Engineer: The target is a DUF3572 domain-containing protein from Pseudorhodoplanes sp., possibly just one domain of it: MLLGDLIRKFDDGNAALEALMSLNDLALVTRVEAAARENELPVGEYAARATRRYIDQASDEDWLTLIGQMARVTDPAEYFLRQALAQALAGKFG

The starting design is a 64-residue minibinder: SLSRSERIERMLEYMFEHPIEVVEALPDGRAVFVDAETGEETTLTFRQAMDIYSRLWDEERAAQ

The predicted pose of the binder on its target:
Amino acid sequence: MLLGDLIRKFDDGNAALEALMSLNDLALVTRVEAAARENELPVGEYAARATRRYIDQASDEDWLTLIGQMARVTDPAEYFLRQALAQALAGKFG
Amino acid sequence: SLSRSERIERMLEYMFEHPIEVVEALPDGRAVFVDAETGEETTLTFRQAMDIYSRLWDEERAAQ
């Protein structure tokens, strides 16, 4: 998966849902579903908004750390999605 | 003119295709970017990398 395509995919709730499900992480999906329900959003839309907000609000330093870690992992897209969702679930970004 | 997120998207696409990796973050807010094929290193701020690599992406697209 191209990293630039990853950012574009998170503008689409269906694509974000597919990406979330592809992680094969039931615990994460359960937490995201609960948060989405609390915010009255479909799961895919919650995930898309969470990642878009992360992209838009991350500082330059946050981005450098993120990109540096993505170069060290087997699946950069998976790493990015996990970080964005973890931040939304912890920080209540929405 | 492009939004910040559009420039980041283009930067990431360029870095993946060439590939360019961030191998070190420095205390002063810069990072070391490495061309993984040649080993050539360039030290840049995030803003500098975003501007450079998004422009290079645009230039390659325009040349095709």

How does it sit?

Analyst: Every structure and binding outcome here is computed, not measured. The binder's first helix lays Ile8 against target Trp63, Leu12 against target Leu3 and Ile67, and Phe16 against target Leu2. Its Glu9 and Glu13 form salt bridges with target Arg8, and its Arg4 with target Asp60. From the binder's strands, Val22 meets target Ile67, while Ala31 and Phe33 meet target Leu64. Its second helix sets Phe46 against target Asp60, Trp63, Leu64 and Ile67.

Engineer: With that design as the incumbent, what does I8Y/E13V/F16W/V22A do?

Analyst: Predicted affinity falls, and the variant has no reliable placement on the target. It enlarges the side chains facing target Trp63 and Leu2, shrinks one facing Ile67 and removes a salt bridge to Arg8. No swap can be blamed individually.

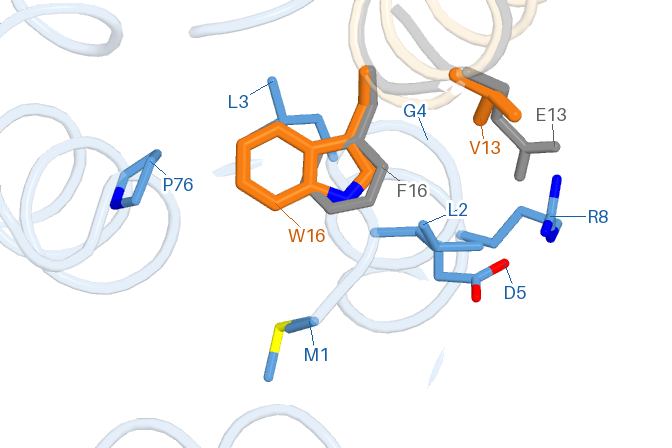
F16W and E13V overlaid on the earlier pose near target Leu2, Gly4, Asp5 and Arg8, with old side chains gray, new ones orange and target residues blue. Each close-up shows one of several predicted models, with close polar atoms joined by dashes; a bond that most other predictions lack is treated as absent in the text.

Engineer: What about E9V/E13Q/A31N/F46H?

Analyst: It comes out behind in the prediction, and its position is uncertain. Both glutamates that pair with target Arg8 are gone, and more polar side chains replace the pair beside target Leu64. Either change could contribute.

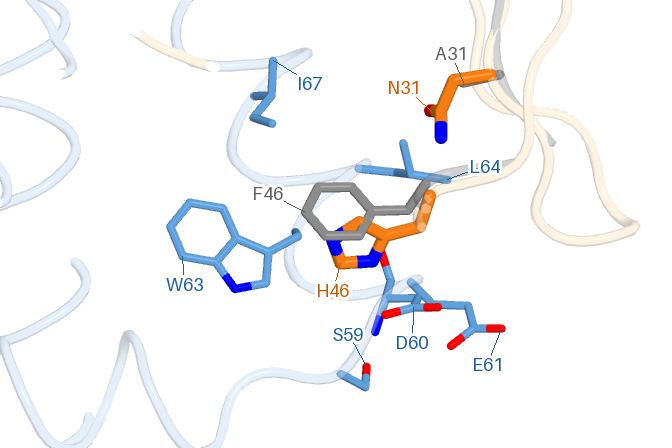
F46H and A31N overlaid on the earlier pose near target Asp60, Trp63, Leu64 and Ile67.

Engineer: And F46M alone?

Analyst: That variant is less likely to bind, by the model, which cannot dock it with confidence. Methionine is hydrophobic but flexible, so it may be a poor substitute for a flat ring against target Trp63, Leu64 and Ile67.

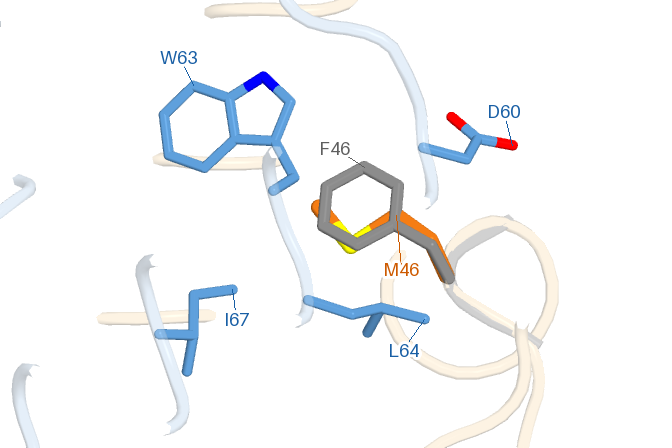
F46M beside target Asp60, Trp63, Leu64 and Ile67.

Engineer: How does F16S fare?

Analyst: Predicted affinity is about level, so the incumbent stays. The binder's Phe16 rests only against target Leu2 here, which may make it cheap to lose, though the serine variant's pose is too uncertain to confirm that.

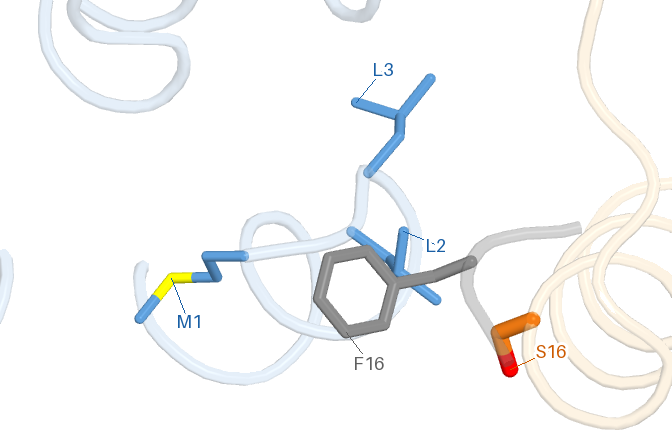
F16S near target Met1, Leu2 and Leu3.

Engineer: What happens with F33L?

Analyst: The swap is predicted to diminish binding. Phe33 on the binder's second strand touches target Leu64, and the smaller leucine might cover it less well or support the fold differently. No dependable pose emerges to decide between those readings.

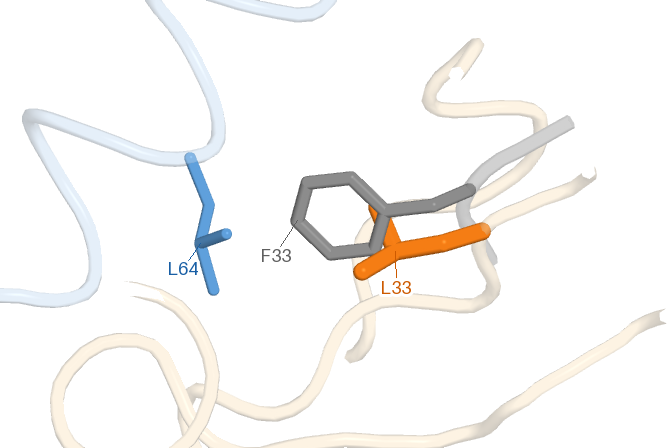
F33L beside target Leu64.

Engineer: Take L12F/E13A/V22I/R47Q.

Analyst: Predicted affinity falls, with no settled docking. Two side chains facing target Ile67 grow at once, which could crowd it. The variant also drops the polar contacts of binder Glu13 and changes binder Arg47, which only grazes target Asp60, so the cause stays open.

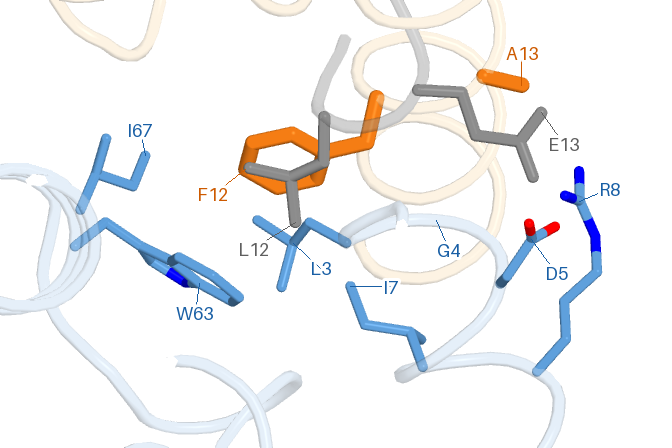
L12F and E13A near target Leu3, Gly4, Asp5, Arg8 and Ile67.

Engineer: And E9P/L12F/F46E/R47P?

Analyst: This one comes out behind in the prediction and lacks a trustworthy pose. Prolines can disrupt both binder helices, and glutamate at 46 would bring a negative charge to hydrophobic residues and target Asp60. These hazards cannot be separated from each other or from L12F.

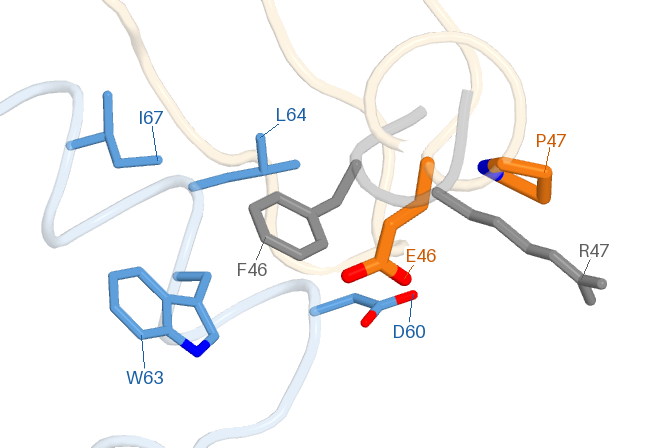
F46E and R47P overlaid on the earlier pose near target Asp60, Trp63, Leu64 and Ile67.

Engineer: What does L12S do on its own?

Analyst: It makes the design less likely to bind, by the model, and leaves its placement unclear. The binder's Leu12 spans target Leu3 and Ile67, and a short, polar serine probably leaves that greasy surface uncovered.

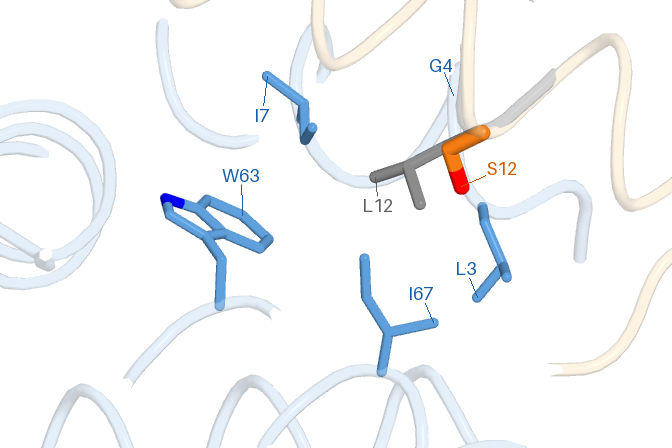
L12S overlaid on the earlier pose near target Leu3, Ile7, Trp63 and Ile67.

Engineer: How about I8A/E21T/F33I/F46S?

Analyst: Together they are predicted to diminish binding, and no convincing complex forms in the model. The binder's Glu21 has no lasting target contact, but the other swaps all trim side chains around target Trp63 and Leu64. Lost hydrophobic bulk is a plausible shared cause.

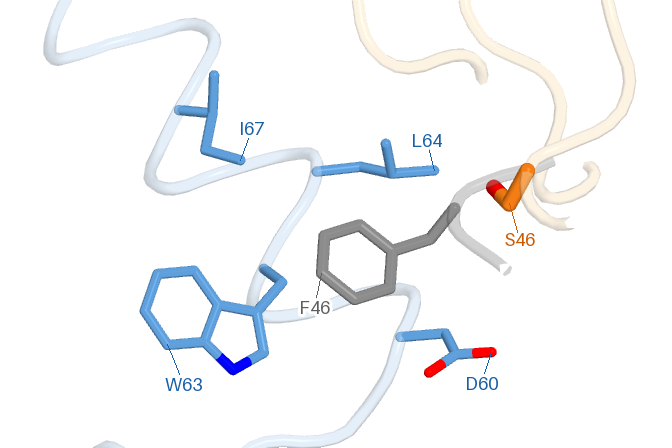
F46S overlaid on the earlier pose near target Asp60, Trp63, Leu64 and Ile67.

Engineer: What is the result for F46Y?

Analyst: Predicted affinity falls. Tyrosine keeps the ring that lies against target Trp63 and Leu64 but adds a hydroxyl, which may lack room or a hydrogen-bond partner. That is an inference, since the variant's pose is unreliable.

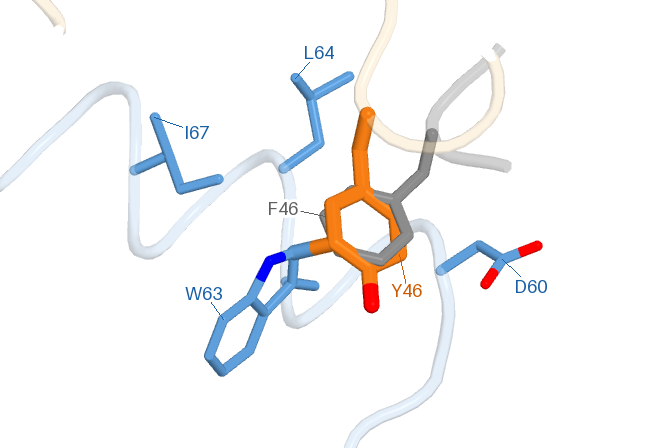
F46Y beside target Asp60, Trp63, Leu64 and Ile67.

Engineer: And E13N?

Analyst: It comes out far ahead in the prediction and becomes the incumbent. Glu13, on the binder's first helix, pairs with target Arg8 and hydrogen-bonds to the backbone of target Asp5, but also sits near that aspartate's negative charge. Asn13 gives up the salt bridge, hydrogen-bonds to the backbone of target Gly4 and Asp5 and to the Asp5 side chain, and touches target Leu2. A short, neutral amide seems to turn repulsion into a polar fit. The binder's Phe16 also gains target Met70, Ala71 and Pro76.

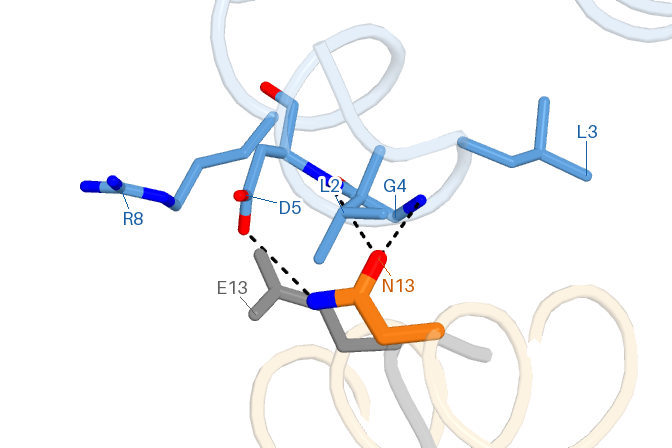
E13N among target Leu2, Leu3, Gly4, Asp5 and Arg8.

Engineer: On that background, what does F46L do?

Analyst: The variant is far less likely to bind, by the model. Leucine touches target Asp60, Trp63 and Leu64 just as phenylalanine does, so the contacts alone don't explain the drop. With methionine and tyrosine also behind, the exact shape of phenylalanine appears to matter.

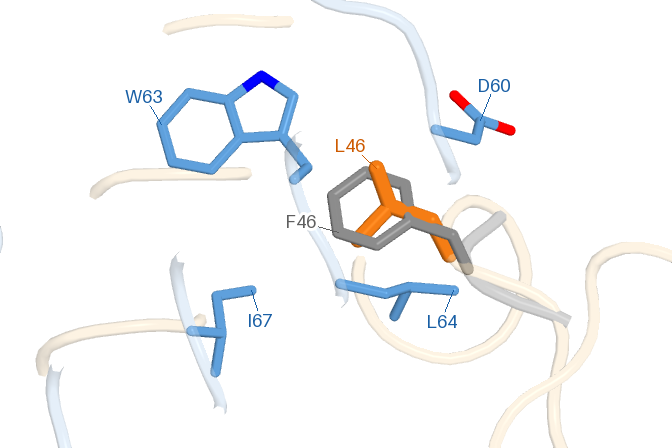
F46L beside target Asp60, Trp63, Leu64 and Ile67.

Engineer: What about E9F?

Analyst: It is predicted to boost binding and is carried forward. The binder's Glu9 touches target Gly4 and forms a salt bridge with target Arg8. Phe9 stays against both and reaches target Ile7 and Ile55, probably burying more hydrophobic surface. The binder's Glu6 takes over the pairing with target Arg8, while its Val22 loses its hold on target Ile67.

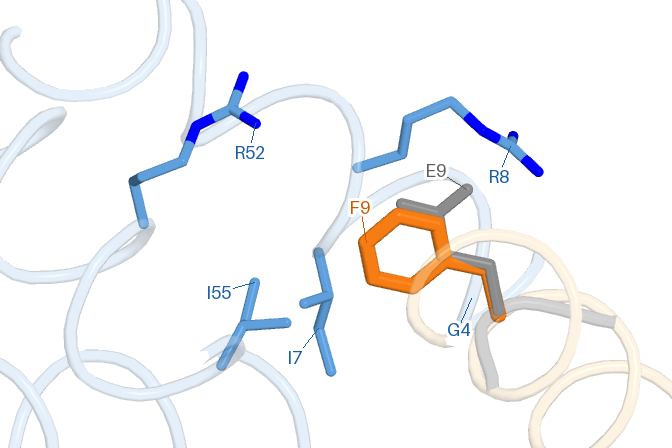
E9F among target Gly4, Ile7, Arg8, Arg52 and Ile55.

Engineer: How does F16M compare?

Analyst: Predicted affinity falls. In this incumbent, Phe16 lies against target Leu3, Ile67, Met70, Ala71 and Pro76, whereas Met16 reaches only target Leu2 and Leu3. The binder's Leu12 picks up target Gly4, but its Glu17 loses target Leu2. The ring seems to matter now that it fills a hydrophobic site, which it did not when serine was tolerated.

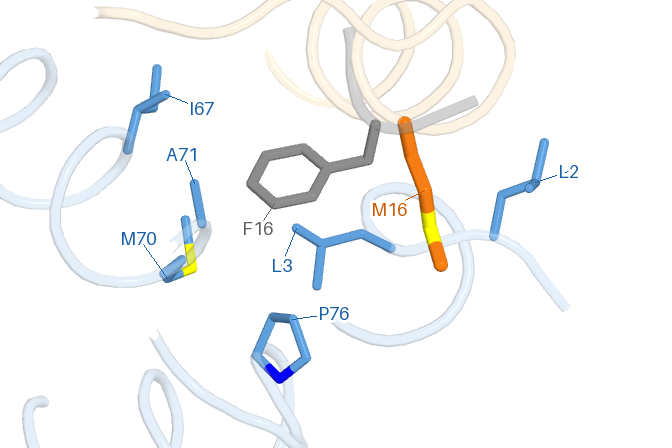
F16M near target Leu2, Leu3, Ile67, Met70, Ala71 and Pro76.

Engineer: What does R10N/E21I/V22I/A25R do?

Analyst: It comes out ahead in the prediction and is the new incumbent. On the binder's first strand, Val22 only brushes target Ile67, while the larger Ile22 nestles against both Leu64 and Ile67. Ala25 has no regular partner, but Arg25 lies along target Leu64 and hydrogen-bonds to target Thr65 and the Glu61 backbone. Binder Asn10 just grazes target Arg8, Ile21 stays clear, and Phe33 loses target Leu64. The swaps at 22 and 25 look like the contributors, though neither is tested alone.

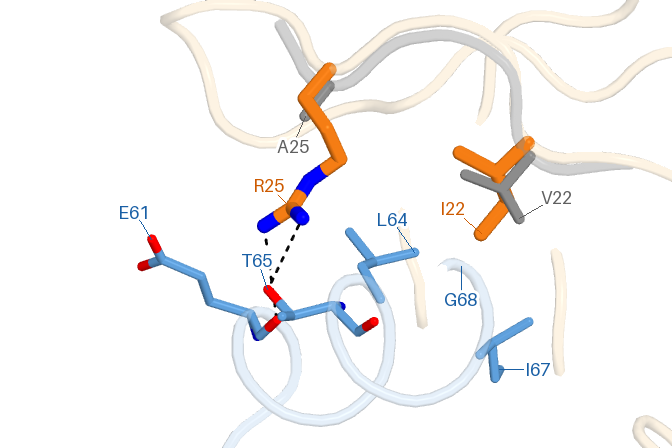
V22I and A25R near target Glu61, Leu64, Thr65 and Ile67.

Engineer: And E6T/N10V/L12I/F16Y?

Analyst: Predicted affinity falls steeply, and the pose becomes doubtful. The variant removes the salt bridge to target Arg8, reshapes the side chain against target Ile67 and adds a hydroxyl to the ring by target Met70 and Pro76. Threonine, valine and isoleucine also branch near the backbone, which may strain the binder's helix. No single cause stands out.

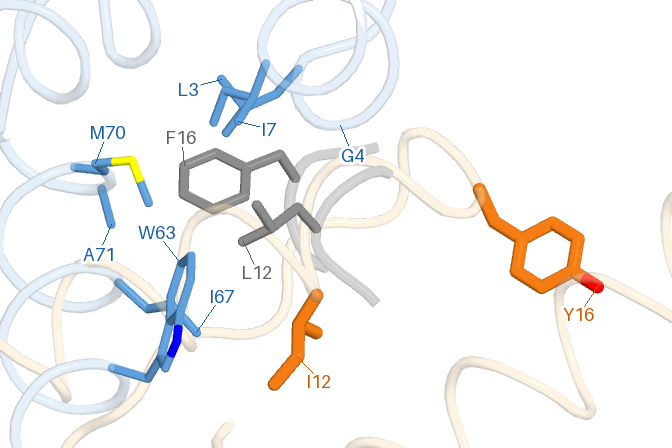
F16Y and L12I overlaid on the earlier pose near target Leu3, Ile67, Met70 and Ala71.

Engineer: What about L12D/E17M/G29L/F46V?

Analyst: It is predicted to diminish binding sharply, with no credible docking. Aspartate puts a charge where leucine meets target Ile67, and valine removes the ring beside target Trp63. Both fit earlier losses at those positions, but the swaps near target Leu2 and Leu64, at binder positions 17 and 29, may also count.

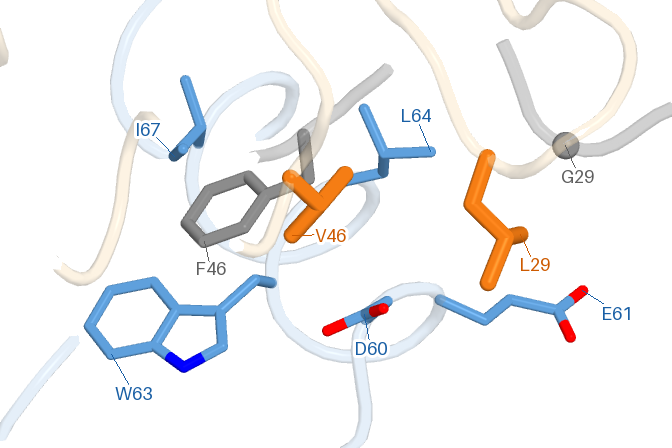
F46V and G29L near target Asp60, Glu61, Trp63 and Leu64.

Engineer: How does E17Q fare?

Analyst: It comes out about even in the prediction and is not adopted. Glutamine rests against target Leu2 as glutamate does, suggesting that this contact needs no charge. The binder's Arg25 gains a salt bridge with target Glu61, without a clear benefit.

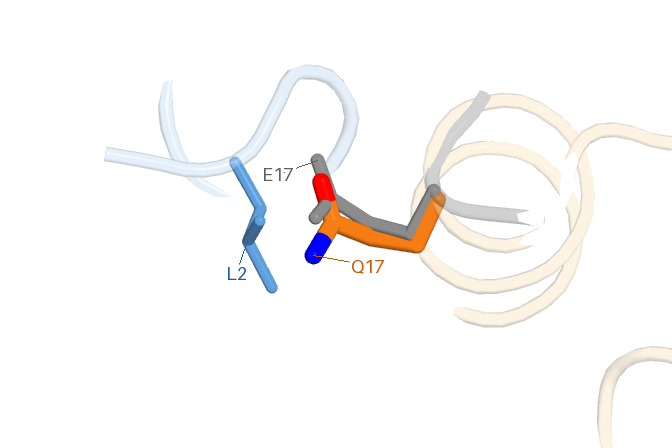
E17Q beside target Leu2.

Engineer: And E6D?

Analyst: Predicted affinity holds roughly steady, so the incumbent remains. The shorter aspartate keeps the salt bridge with target Arg8, and either acid appears to serve.

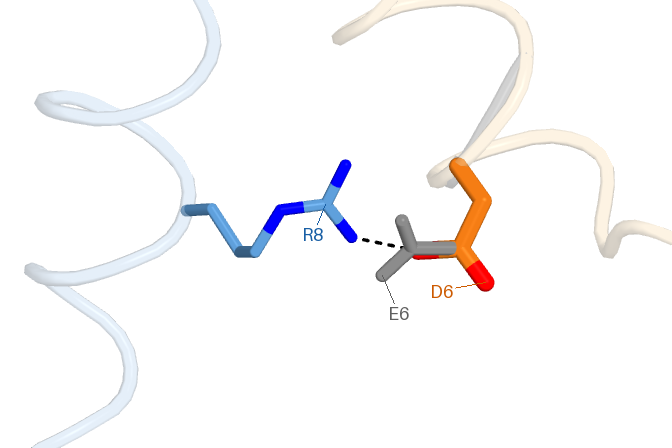
E6D beside target Arg8.

Engineer: Which design is best overall?

Analyst: The one carrying E9F/R10N/E13N/E21I/V22I/A25R. It is far more likely to bind than the start, by the model, and its interface is predicted with confidence.

Its sequence is: SLSRSERIFNMLNYMFEHPIIIVERLPDGRAVFVDAETGEETTLTFRQAMDIYSRLWDEERAAQ

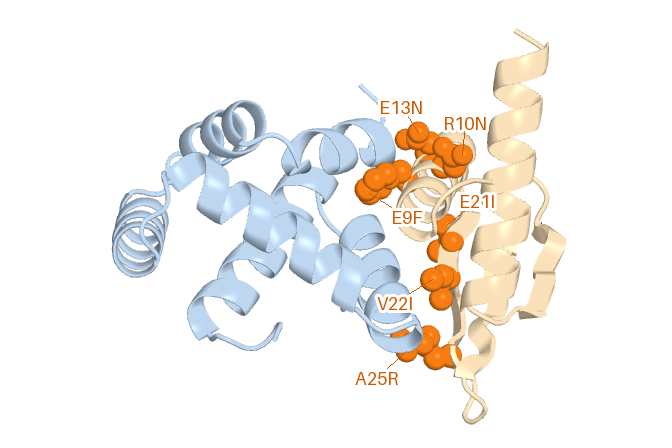
The whole final complex, with the target pale blue, the binder pale orange and side chains that differ from the start as orange spheres.

Engineer: So what does this target want from a binder?

Analyst: The predictions favor broad hydrophobic coverage with well-placed polar groups. The largest gain comes from asparagine at binder position 13, hydrogen-bonding to target Gly4 and Asp5. They favor phenylalanine at 9 against target Ile7 and Ile55, at 16 against target Met70, Ala71 and Pro76, and at 46 against target Trp63 and Leu64. Leucine at 12 covers target Ile67, and phenylalanine at 33 does better than leucine in the starting design.

Isoleucine at 22 and arginine at 25 are favored as part of a group, extending the interface around target Leu64 and Thr65. Position 6 takes either acid opposite target Arg8, and 17 takes glutamate or glutamine.

The predictions argue against a negative charge at 13 beside target Asp5, a small polar residue at 12, and methionine at 16 once the ring there is seated. They also disfavor replacing the binder's Phe46, even with a side chain as similar as tyrosine or leucine.